Biochemist: The target is a TauD/TfdA family dioxygenase from Burkholderiales: MSTSRKISEIAGELVSNGYVLLRRYLPCMRTDVALTKIGEIEAVDGLAVIQQLTPKKLLEATPNTYSGNFGMGEFPLHTDLAHWAKPPRYLALRCVKGRADVATLLYDGNTLIGELGINPLRMTVVQPRRPMKEEMPLLRLVERVEEVDVLRIRWDSIYIRPSTPISEKTFQRVIHFLSNVKPIEVVLLQPGDTLIIDNWRMLHGRSIVSIDANDRRVDRAYMRLIA

The starting nanobody, numbered sequentially, is: QVQLQESGGGLVQAGGSLRLSCAASGNPYALYSMGWYRQAPGKEREFVAAILGETRTYYADSVKGRFTISRDNAKNTVYLQMNSLKPEDTAVYYCASGGRQYWGQGTQVTVSS

Structure prediction before any mutation:
Amino acid sequence: MSTSRKISEIAGELVSNGYVLLRRYLPCMRTDVALTKIGEIEAVDGLAVIQQLTPKKLLEATPNTYSGNFGMGEFPLHTDLAHWAKPPRYLALRCVKGRADVATLLYDGNTLIGELGINPLRMTVVQPRRPMKEEMPLLRLVERVEEVDVLRIRWDSIYIRPSTPISEKTFQRVIHFLSNVKPIEVVLLQPGDTLIIDNWRMLHGRSIVSIDANDRRVDRAYMRLIA
Amino acid sequence: QVQLQESGGGLVQAGGSLRLSCAASGNPYALYSMGWYRQAPGKEREFVAAILGETRTYYADSVKGRFTISRDNAKNTVYLQMNSLKPEDTAVYYCASGGRQYWGQGTQVTVSS
């Protein structure tokens, strides 16, 4: 068990790598209770505080979700809630029932920035793909968050779209680039395996789910503060 | 696009000191956050220390007060000063960047009792 790990160690790994995997973290504890020992869970309008994720075939999936778009296939690299003006800083994925042949995919957005250039990415204007007559702020793929002096990356091939021809060009460069990267694979195998991801830095996805792995169950929560 | 090379490992008696270096090259955005990890035989790789930019540092509790991470951005090098070494610090030490996407090959540190 990783019960000897401290908040400072978790924060250090998040700062260094953009993610941290806590293996078998309090495996008998409810997800909401376990996560509150690490940081503050963030409520997100329209979503349960703890979301139970299971693989779903296209016909079984809720429309306008990743399962509704990709079913049991690979979920492409993205950041969560990219269409929001202020996406949540962290997300946690916590294993309930794991499968060795299904991985969470991770790719460091800082590498993307360095390879494609910060200026084209900061100049790329996007908007939610399905506007709901709500506030439609001007969104950029990369922006500086002055309060904490970090860059925030937003990316999602499903929920955002480029607003201008110049932005379309860079948007397509990102699609092409990400189709050719080899992401890091992290397997949530045992109950209590808990992966915390900096949602402003890391792109994440999910590998293909075989028919034999359809019993995979993962809890998701968004978190405001880890340290 | 990122290359990392550790050096400075070796054999040292308990209570002694070593200084590890990690020479880095490549994507400067991927190198903004750097860290040290270690792996003892038969154990999982574990976090040791991290540095963000030039001044923000984080340490595992087991090394806090004994180890110091620092960097020289002009040389693209990250250092781990290890003092008051204990036999339980014996491990292969790795530097990492870019979301653990880039790792060095490791340098062996052996602390004899």

Structural biologist: All structures and effects here come from computation, not experiment.

Biochemist: The first candidate is R100Y. The binder's Arg100, in CDR3, forms a salt bridge with the target's Glu13 and rests against Asn17 and Tyr19. Does the variant hold on as well as before?

Structural biologist: Yes, about as well, by prediction. Tyr100 hydrogen-bonds to the target's Glu13 and Asn17 and still meets Tyr19, so the salt bridge seems dispensable. The starting design remains our reference, the best so far.

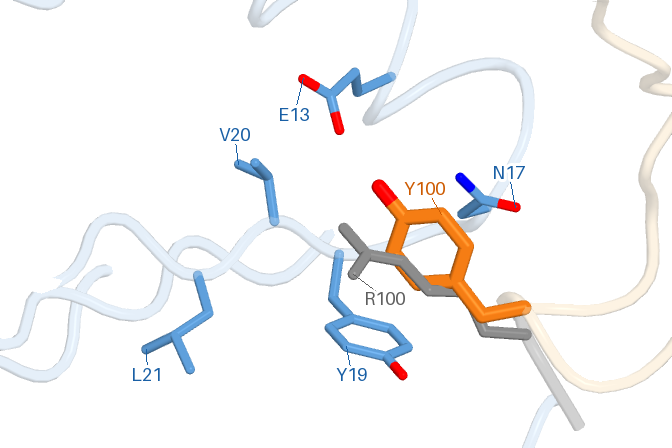
R100Y near the target's Glu13, Asn17 and Tyr19, with the old side chain gray, the new one orange and target residues blue. The close-ups each come from a single predicted structure, whose polar contacts are dashed; only those that persist from model to model count as bonds in the text.

Biochemist: Next door, the backbone of Gly99 hydrogen-bonds to the target's Tyr19 and Asp108. What's the verdict on G99P?

Structural biologist: Unfavourable, with far weaker predicted binding and no reliable pose. Proline lacks an amide hydrogen and restricts the backbone, which probably disrupts those bonds.

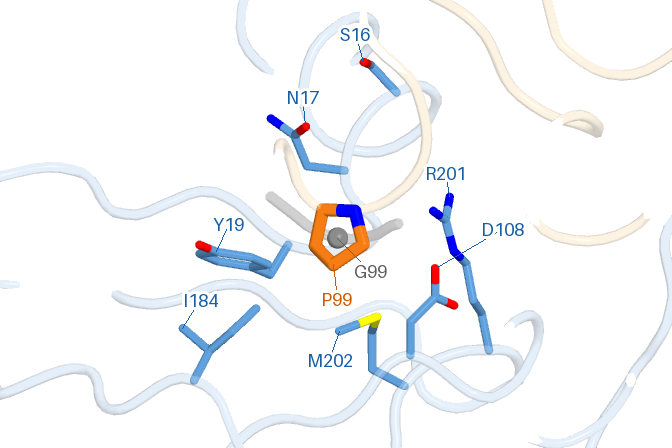
G99P beside the target's Tyr19 and Asp108.

Biochemist: Ser33 in CDR1 hydrogen-bonds to the backbone of the target's Val15 and touches Ser16, while Tyr58 in CDR2 lies against Gly12 and Val15. How would you characterise S33V/Y58L?

Structural biologist: Modelled binding suffers badly, and the placement is uncertain. Valine's branch may crowd the target helix, but either replacement could be responsible.

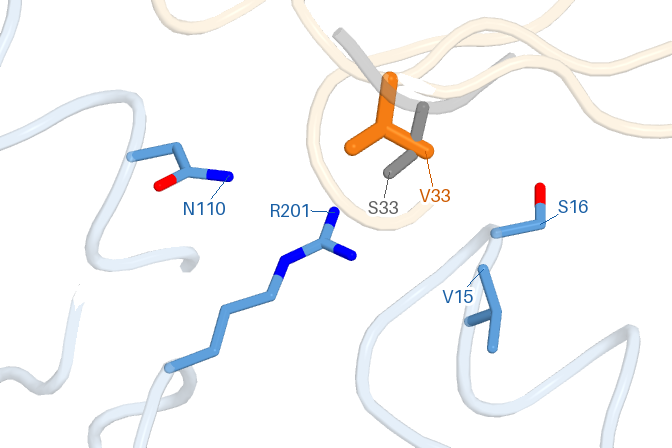
S33V near the target's Val15 and Ser16.

Biochemist: Tyr29 in CDR1 nestles among the target's Asn110, Ile113, Ile118 and Leu151. Does Y29T improve recognition?

Structural biologist: No, predicted recognition worsens sharply, with no trustworthy complex. Threonine is probably too short to cover that largely hydrophobic patch.

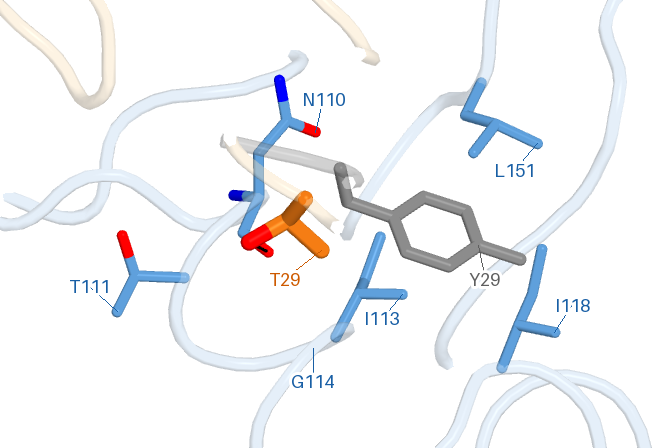
Y29T facing the target's Asn110, Ile113, Ile118 and Leu151.

Biochemist: Y59D/G99Y changes Tyr59 in CDR2, which grazes the target's Ser8 and Glu9, along with the backbone-bonded Gly99. Does it keep its grip?

Structural biologist: No, it is expected to hold far less well, and no convincing pose emerges. Aspartate could repel the target's Glu9, or tyrosine could overfill position 99; this pair can't distinguish them.

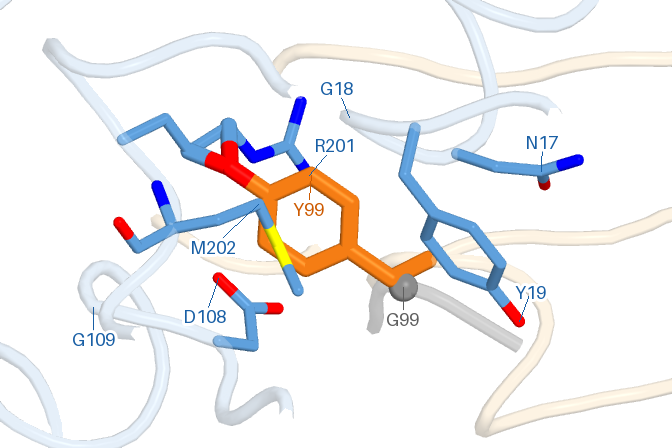
G99Y near the target's Tyr19, Asp108 and Arg201.

Biochemist: And the verdict on G99W alone, at that same contact with the target's Tyr19 and Asp108?

Structural biologist: Strongly unfavourable in the model, with no dependable pose. Glycine presumably lets the loop approach closely enough for backbone bonding, leaving no room for an indole ring.

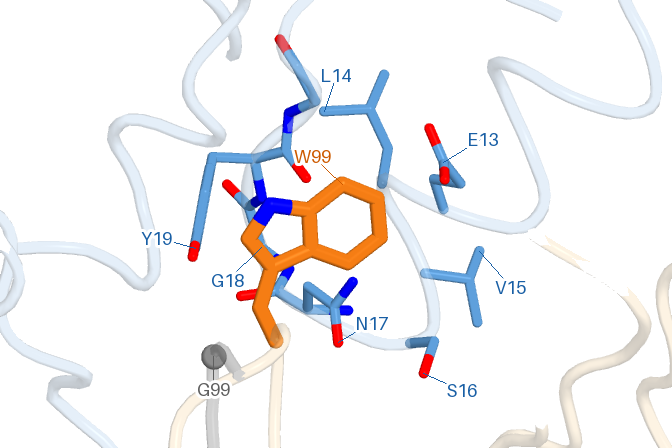
G99W laid onto the reference pose, near the target's Ser16, Asn17 and Tyr19.

Biochemist: S33T/L52H alters Ser33, against the target's Val15 and Ser16, and CDR2's Leu52, which also contacts Val15. What is the effect?

Structural biologist: Predicted binding suffers, and the pose is doubtful. Threonine keeps the hydroxyl but adds bulk, while histidine puts polarity into a greasy contact. Either might be the cause.

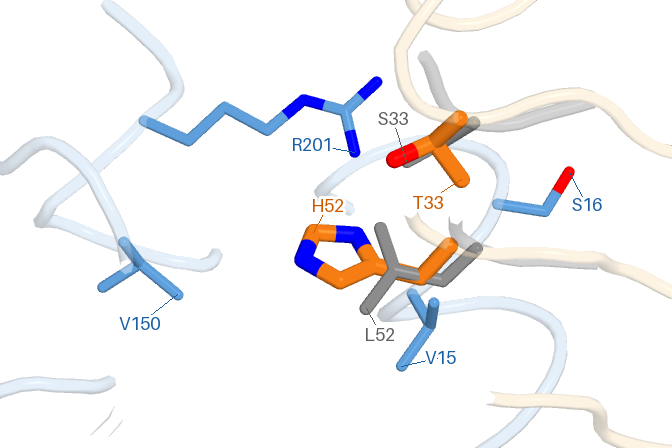
S33T/L52H near the target's Val15, Ser16 and Val150.

Biochemist: Y29V/G99S changes both the ring on the target's Ile113 patch and the glycine bonded to Tyr19 and Asp108. Is recognition improved?

Structural biologist: No, computed recognition is much worse, without a credible pose. Both positions have proved sensitive separately, so I can't apportion the loss.

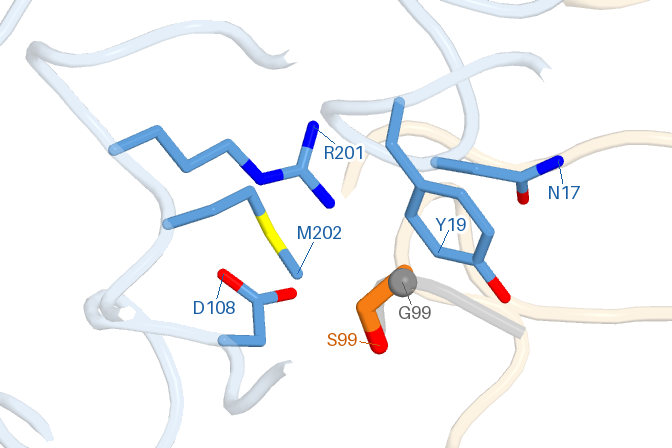
G99S laid onto the reference pose, by the target's Tyr19 and Asp108.

Biochemist: Asn27 in CDR1 hydrogen-bonds to the backbone of the target's Thr111 and touches Gly114; Tyr102 in CDR3 only brushes Thr111. Does N27Q/Y102L hold on as well?

Structural biologist: No, far less well by prediction, and it can't be placed confidently. The longer glutamine may misplace its amide, or the lost ring may have supported CDR3.

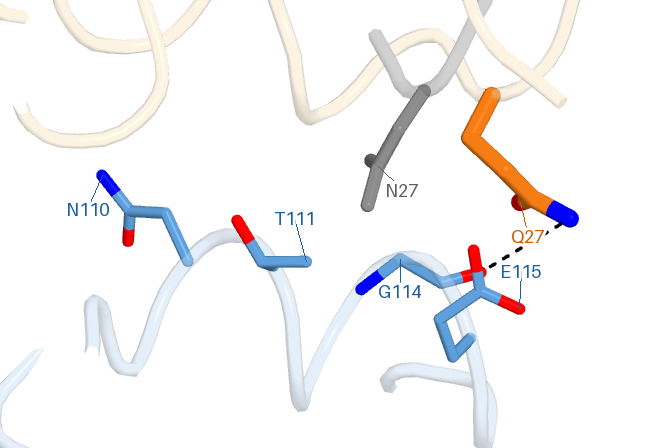
N27Q near the target's Thr111, Gly114 and Glu115.

Biochemist: What's the verdict on Y29S, replacing the ring that touches the target's Asn110, Ile113, Ile118 and Leu151?

Structural biologist: Unfavourable, with much weaker modelled binding and no settled pose. As with threonine, a hydroxyl apparently cannot substitute for a broad aromatic surface.

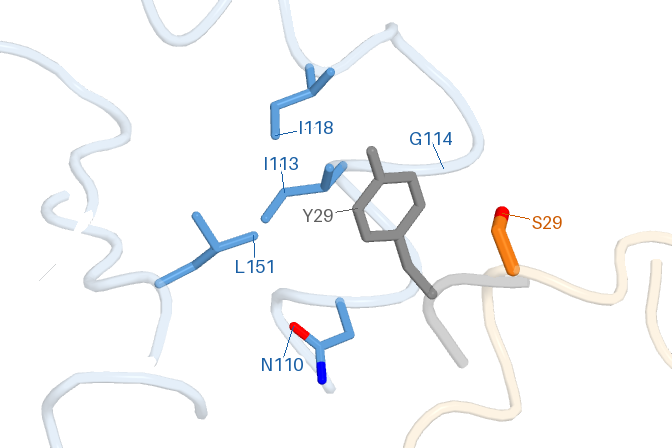
Y29S laid onto the reference pose, opposite the target's Ile113, Ile118 and Leu151.

Biochemist: How about G99Y/R100H, covering the backbone bonds to the target's Tyr19 and Asp108 and the salt bridge to Glu13?

Structural biologist: Expected binding drops steeply, with no reliable arrangement. Position 100 has tolerated a ring, so I suspect position 99, although histidine isn't tested alone.

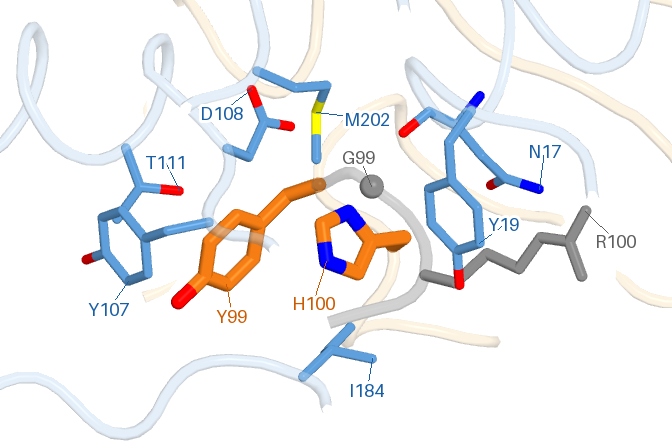
G99Y/R100H near the target's Asn17, Tyr19 and Asp108.

Biochemist: S33G/Y59K replaces the serine bonded to the target's Val15 and the tyrosine skimming Ser8 and Glu9. Does it improve recognition?

Structural biologist: Yes, predicted recognition improves, and this becomes the reference. Gly33 makes only light contact, while the backbone of Lys59 hydrogen-bonds to the target's Ser8. The binder's Tyr32 now packs against the target's Leu151 and bonds to its backbone, and Tyr37 bonds to Ser16. Some contacts go, including the binder's Asp61 bond to Ser8. Glycine may let CDR1 settle closer, and lysine may suit the nearby acidic Glu9, but neither earns the credit alone.

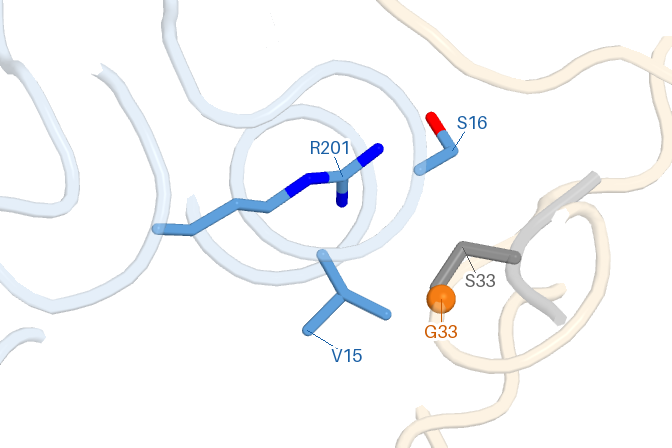
S33G near the target's Val15, Ser16 and Arg201.

Biochemist: In this reference, Tyr29 touches the target's Ile113, Ile118 and Leu151. Does the Y29I variant hold on as well?

Structural biologist: No, it is predicted to hold less well. Ile29 finds no stable contact, and the binder's Tyr32 loses its bonds to the target's Asp149 and Leu151 backbones. Hydrophobicity alone seems insufficient without the ring's reach.

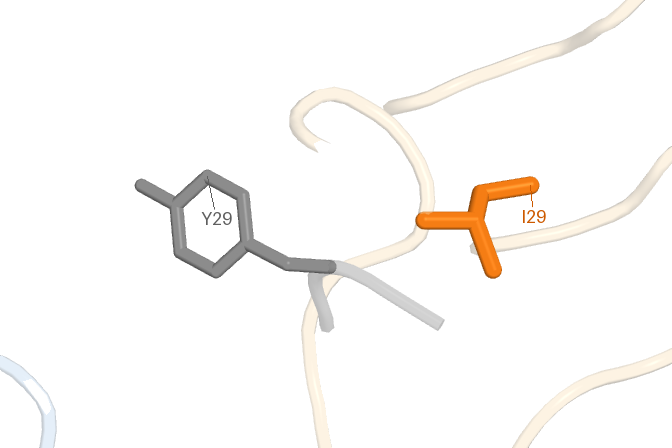
Y29I, with the old binder laid onto the new pose and no target residue close enough to draw.

Biochemist: Leu52 now sits against the target's Val15 and Val150. What's the verdict on L52I?

Structural biologist: Unfavourable, with far weaker computed binding and an unreliable pose. Isoleucine is the same size but branches nearer the backbone, so shape probably matters between these valines.

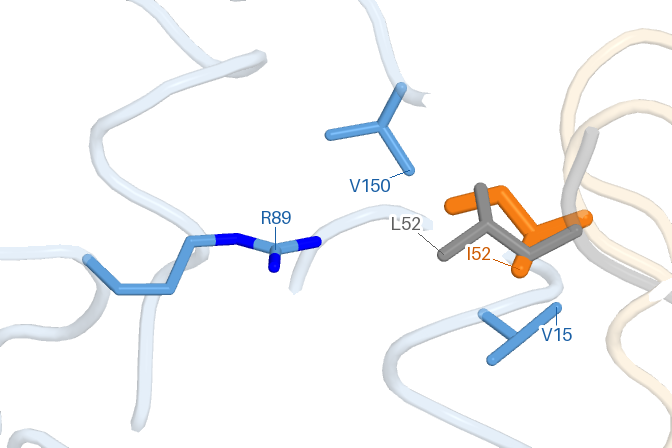
L52I near the target's Val15, Arg89 and Val150.

Biochemist: Tyr58 covers the target's Ala11, Gly12 and Val15, and Gly98 in CDR3 shares a backbone-to-backbone hydrogen bond with Ser16. How would you characterise Y58N/G98N?

Structural biologist: Modelled binding suffers greatly, with no convincing placement. Asparagine could be too short and polar at 58, or too bulky at 98.

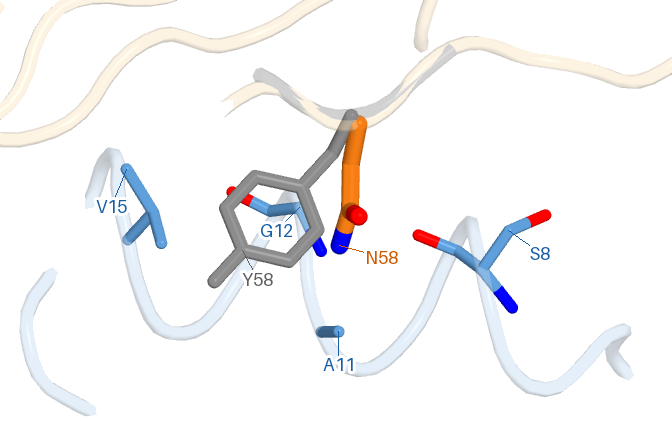
Y58N laid onto the reference pose, near the target's Ala11, Gly12 and Val15.

Biochemist: Arg100 now only grazes the target's Glu13 and Asn17. Does R100G improve recognition?

Structural biologist: Yes, predicted recognition improves greatly, making this the reference. Gly100 itself merely brushes Asn17. Elsewhere, the binder's Gly33 backbone bonds to the target's Arg201, Tyr32 meets Asn110 and Asn27 meets Gly114, though Gly98's bond to Ser16 is among the losses. Shedding an underused side chain may let the loops reseat, but the contacts don't fully explain so large a gain.

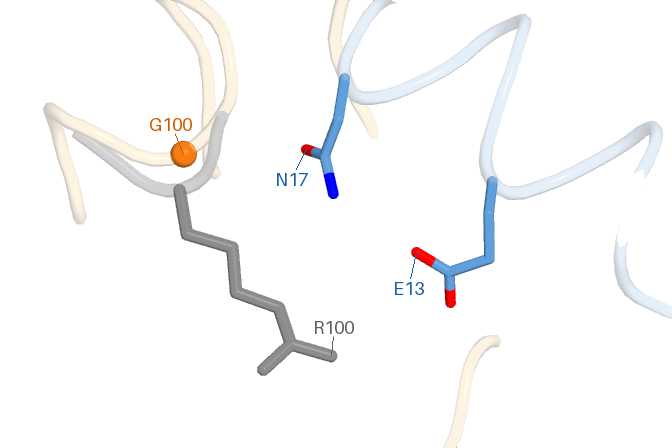
R100G beside the target's Glu13 and Asn17.

Biochemist: Tyr58 now rests on the target's Ala11 and Gly12. Does the Y58K variant hold on as well?

Structural biologist: Yes, and even better in the prediction, so it becomes the reference. Lys58 keeps both contacts and reaches Val15, while the binder's Asn27 gains a hydrogen bond to the target's Glu115. Lysine's long, flexible chain probably lies well along the helix; no salt bridge from it appears. The shorter leucine and asparagine came only in pairs, so they remain inconclusive.

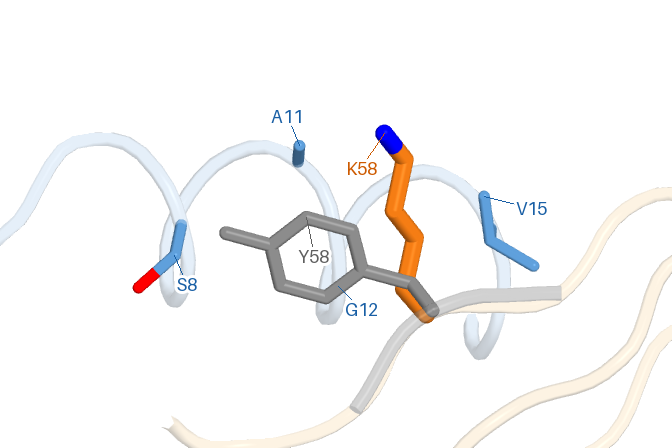
Y58K along the target's Ala11, Gly12 and Val15.

Biochemist: Which design is best overall?

Structural biologist: The one carrying S33G/Y58K/Y59K/R100G, with a confidently modelled interface and far better predicted binding than the start: QVQLQESGGGLVQAGGSLRLSCAASGNPYALYGMGWYRQAPGKEREFVAAILGETRTKKADSVKGRFTISRDNAKNTVYLQMNSLKPEDTAVYYCASGGGQYWGQGTQVTVSS

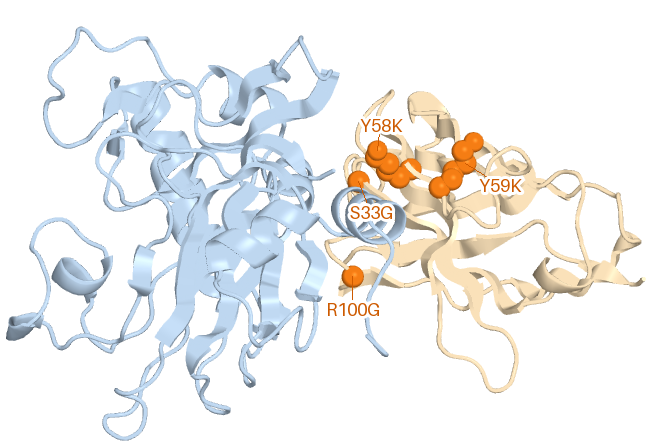
The final complex, target pale blue and binder pale orange, with side chains that differ from the start as orange spheres.

Biochemist: What does this target want from a binder?

Structural biologist: The predictions favour large, well-shaped side chains on its hydrophobic patches: the binder's Tyr29 on the target's Ile113 and Ile118, Tyr32 on Leu151, and Leu52 on Val150. Along the target's helix from Ser8 to Asn17, they favour a long Lys58, with Tyr37 hydrogen-bonding to Glu13 and Ser16.

Where the loops come close, they favour glycine: at binder position 99 for backbone bonds to the target's Tyr19 and Asp108, at 100, and at 33, though that is supported only together with Lys59. They argue against shrinking Tyr29, moving Leu52's branch, putting proline or bulk at 99, or keeping Arg100 merely for its starting salt bridge.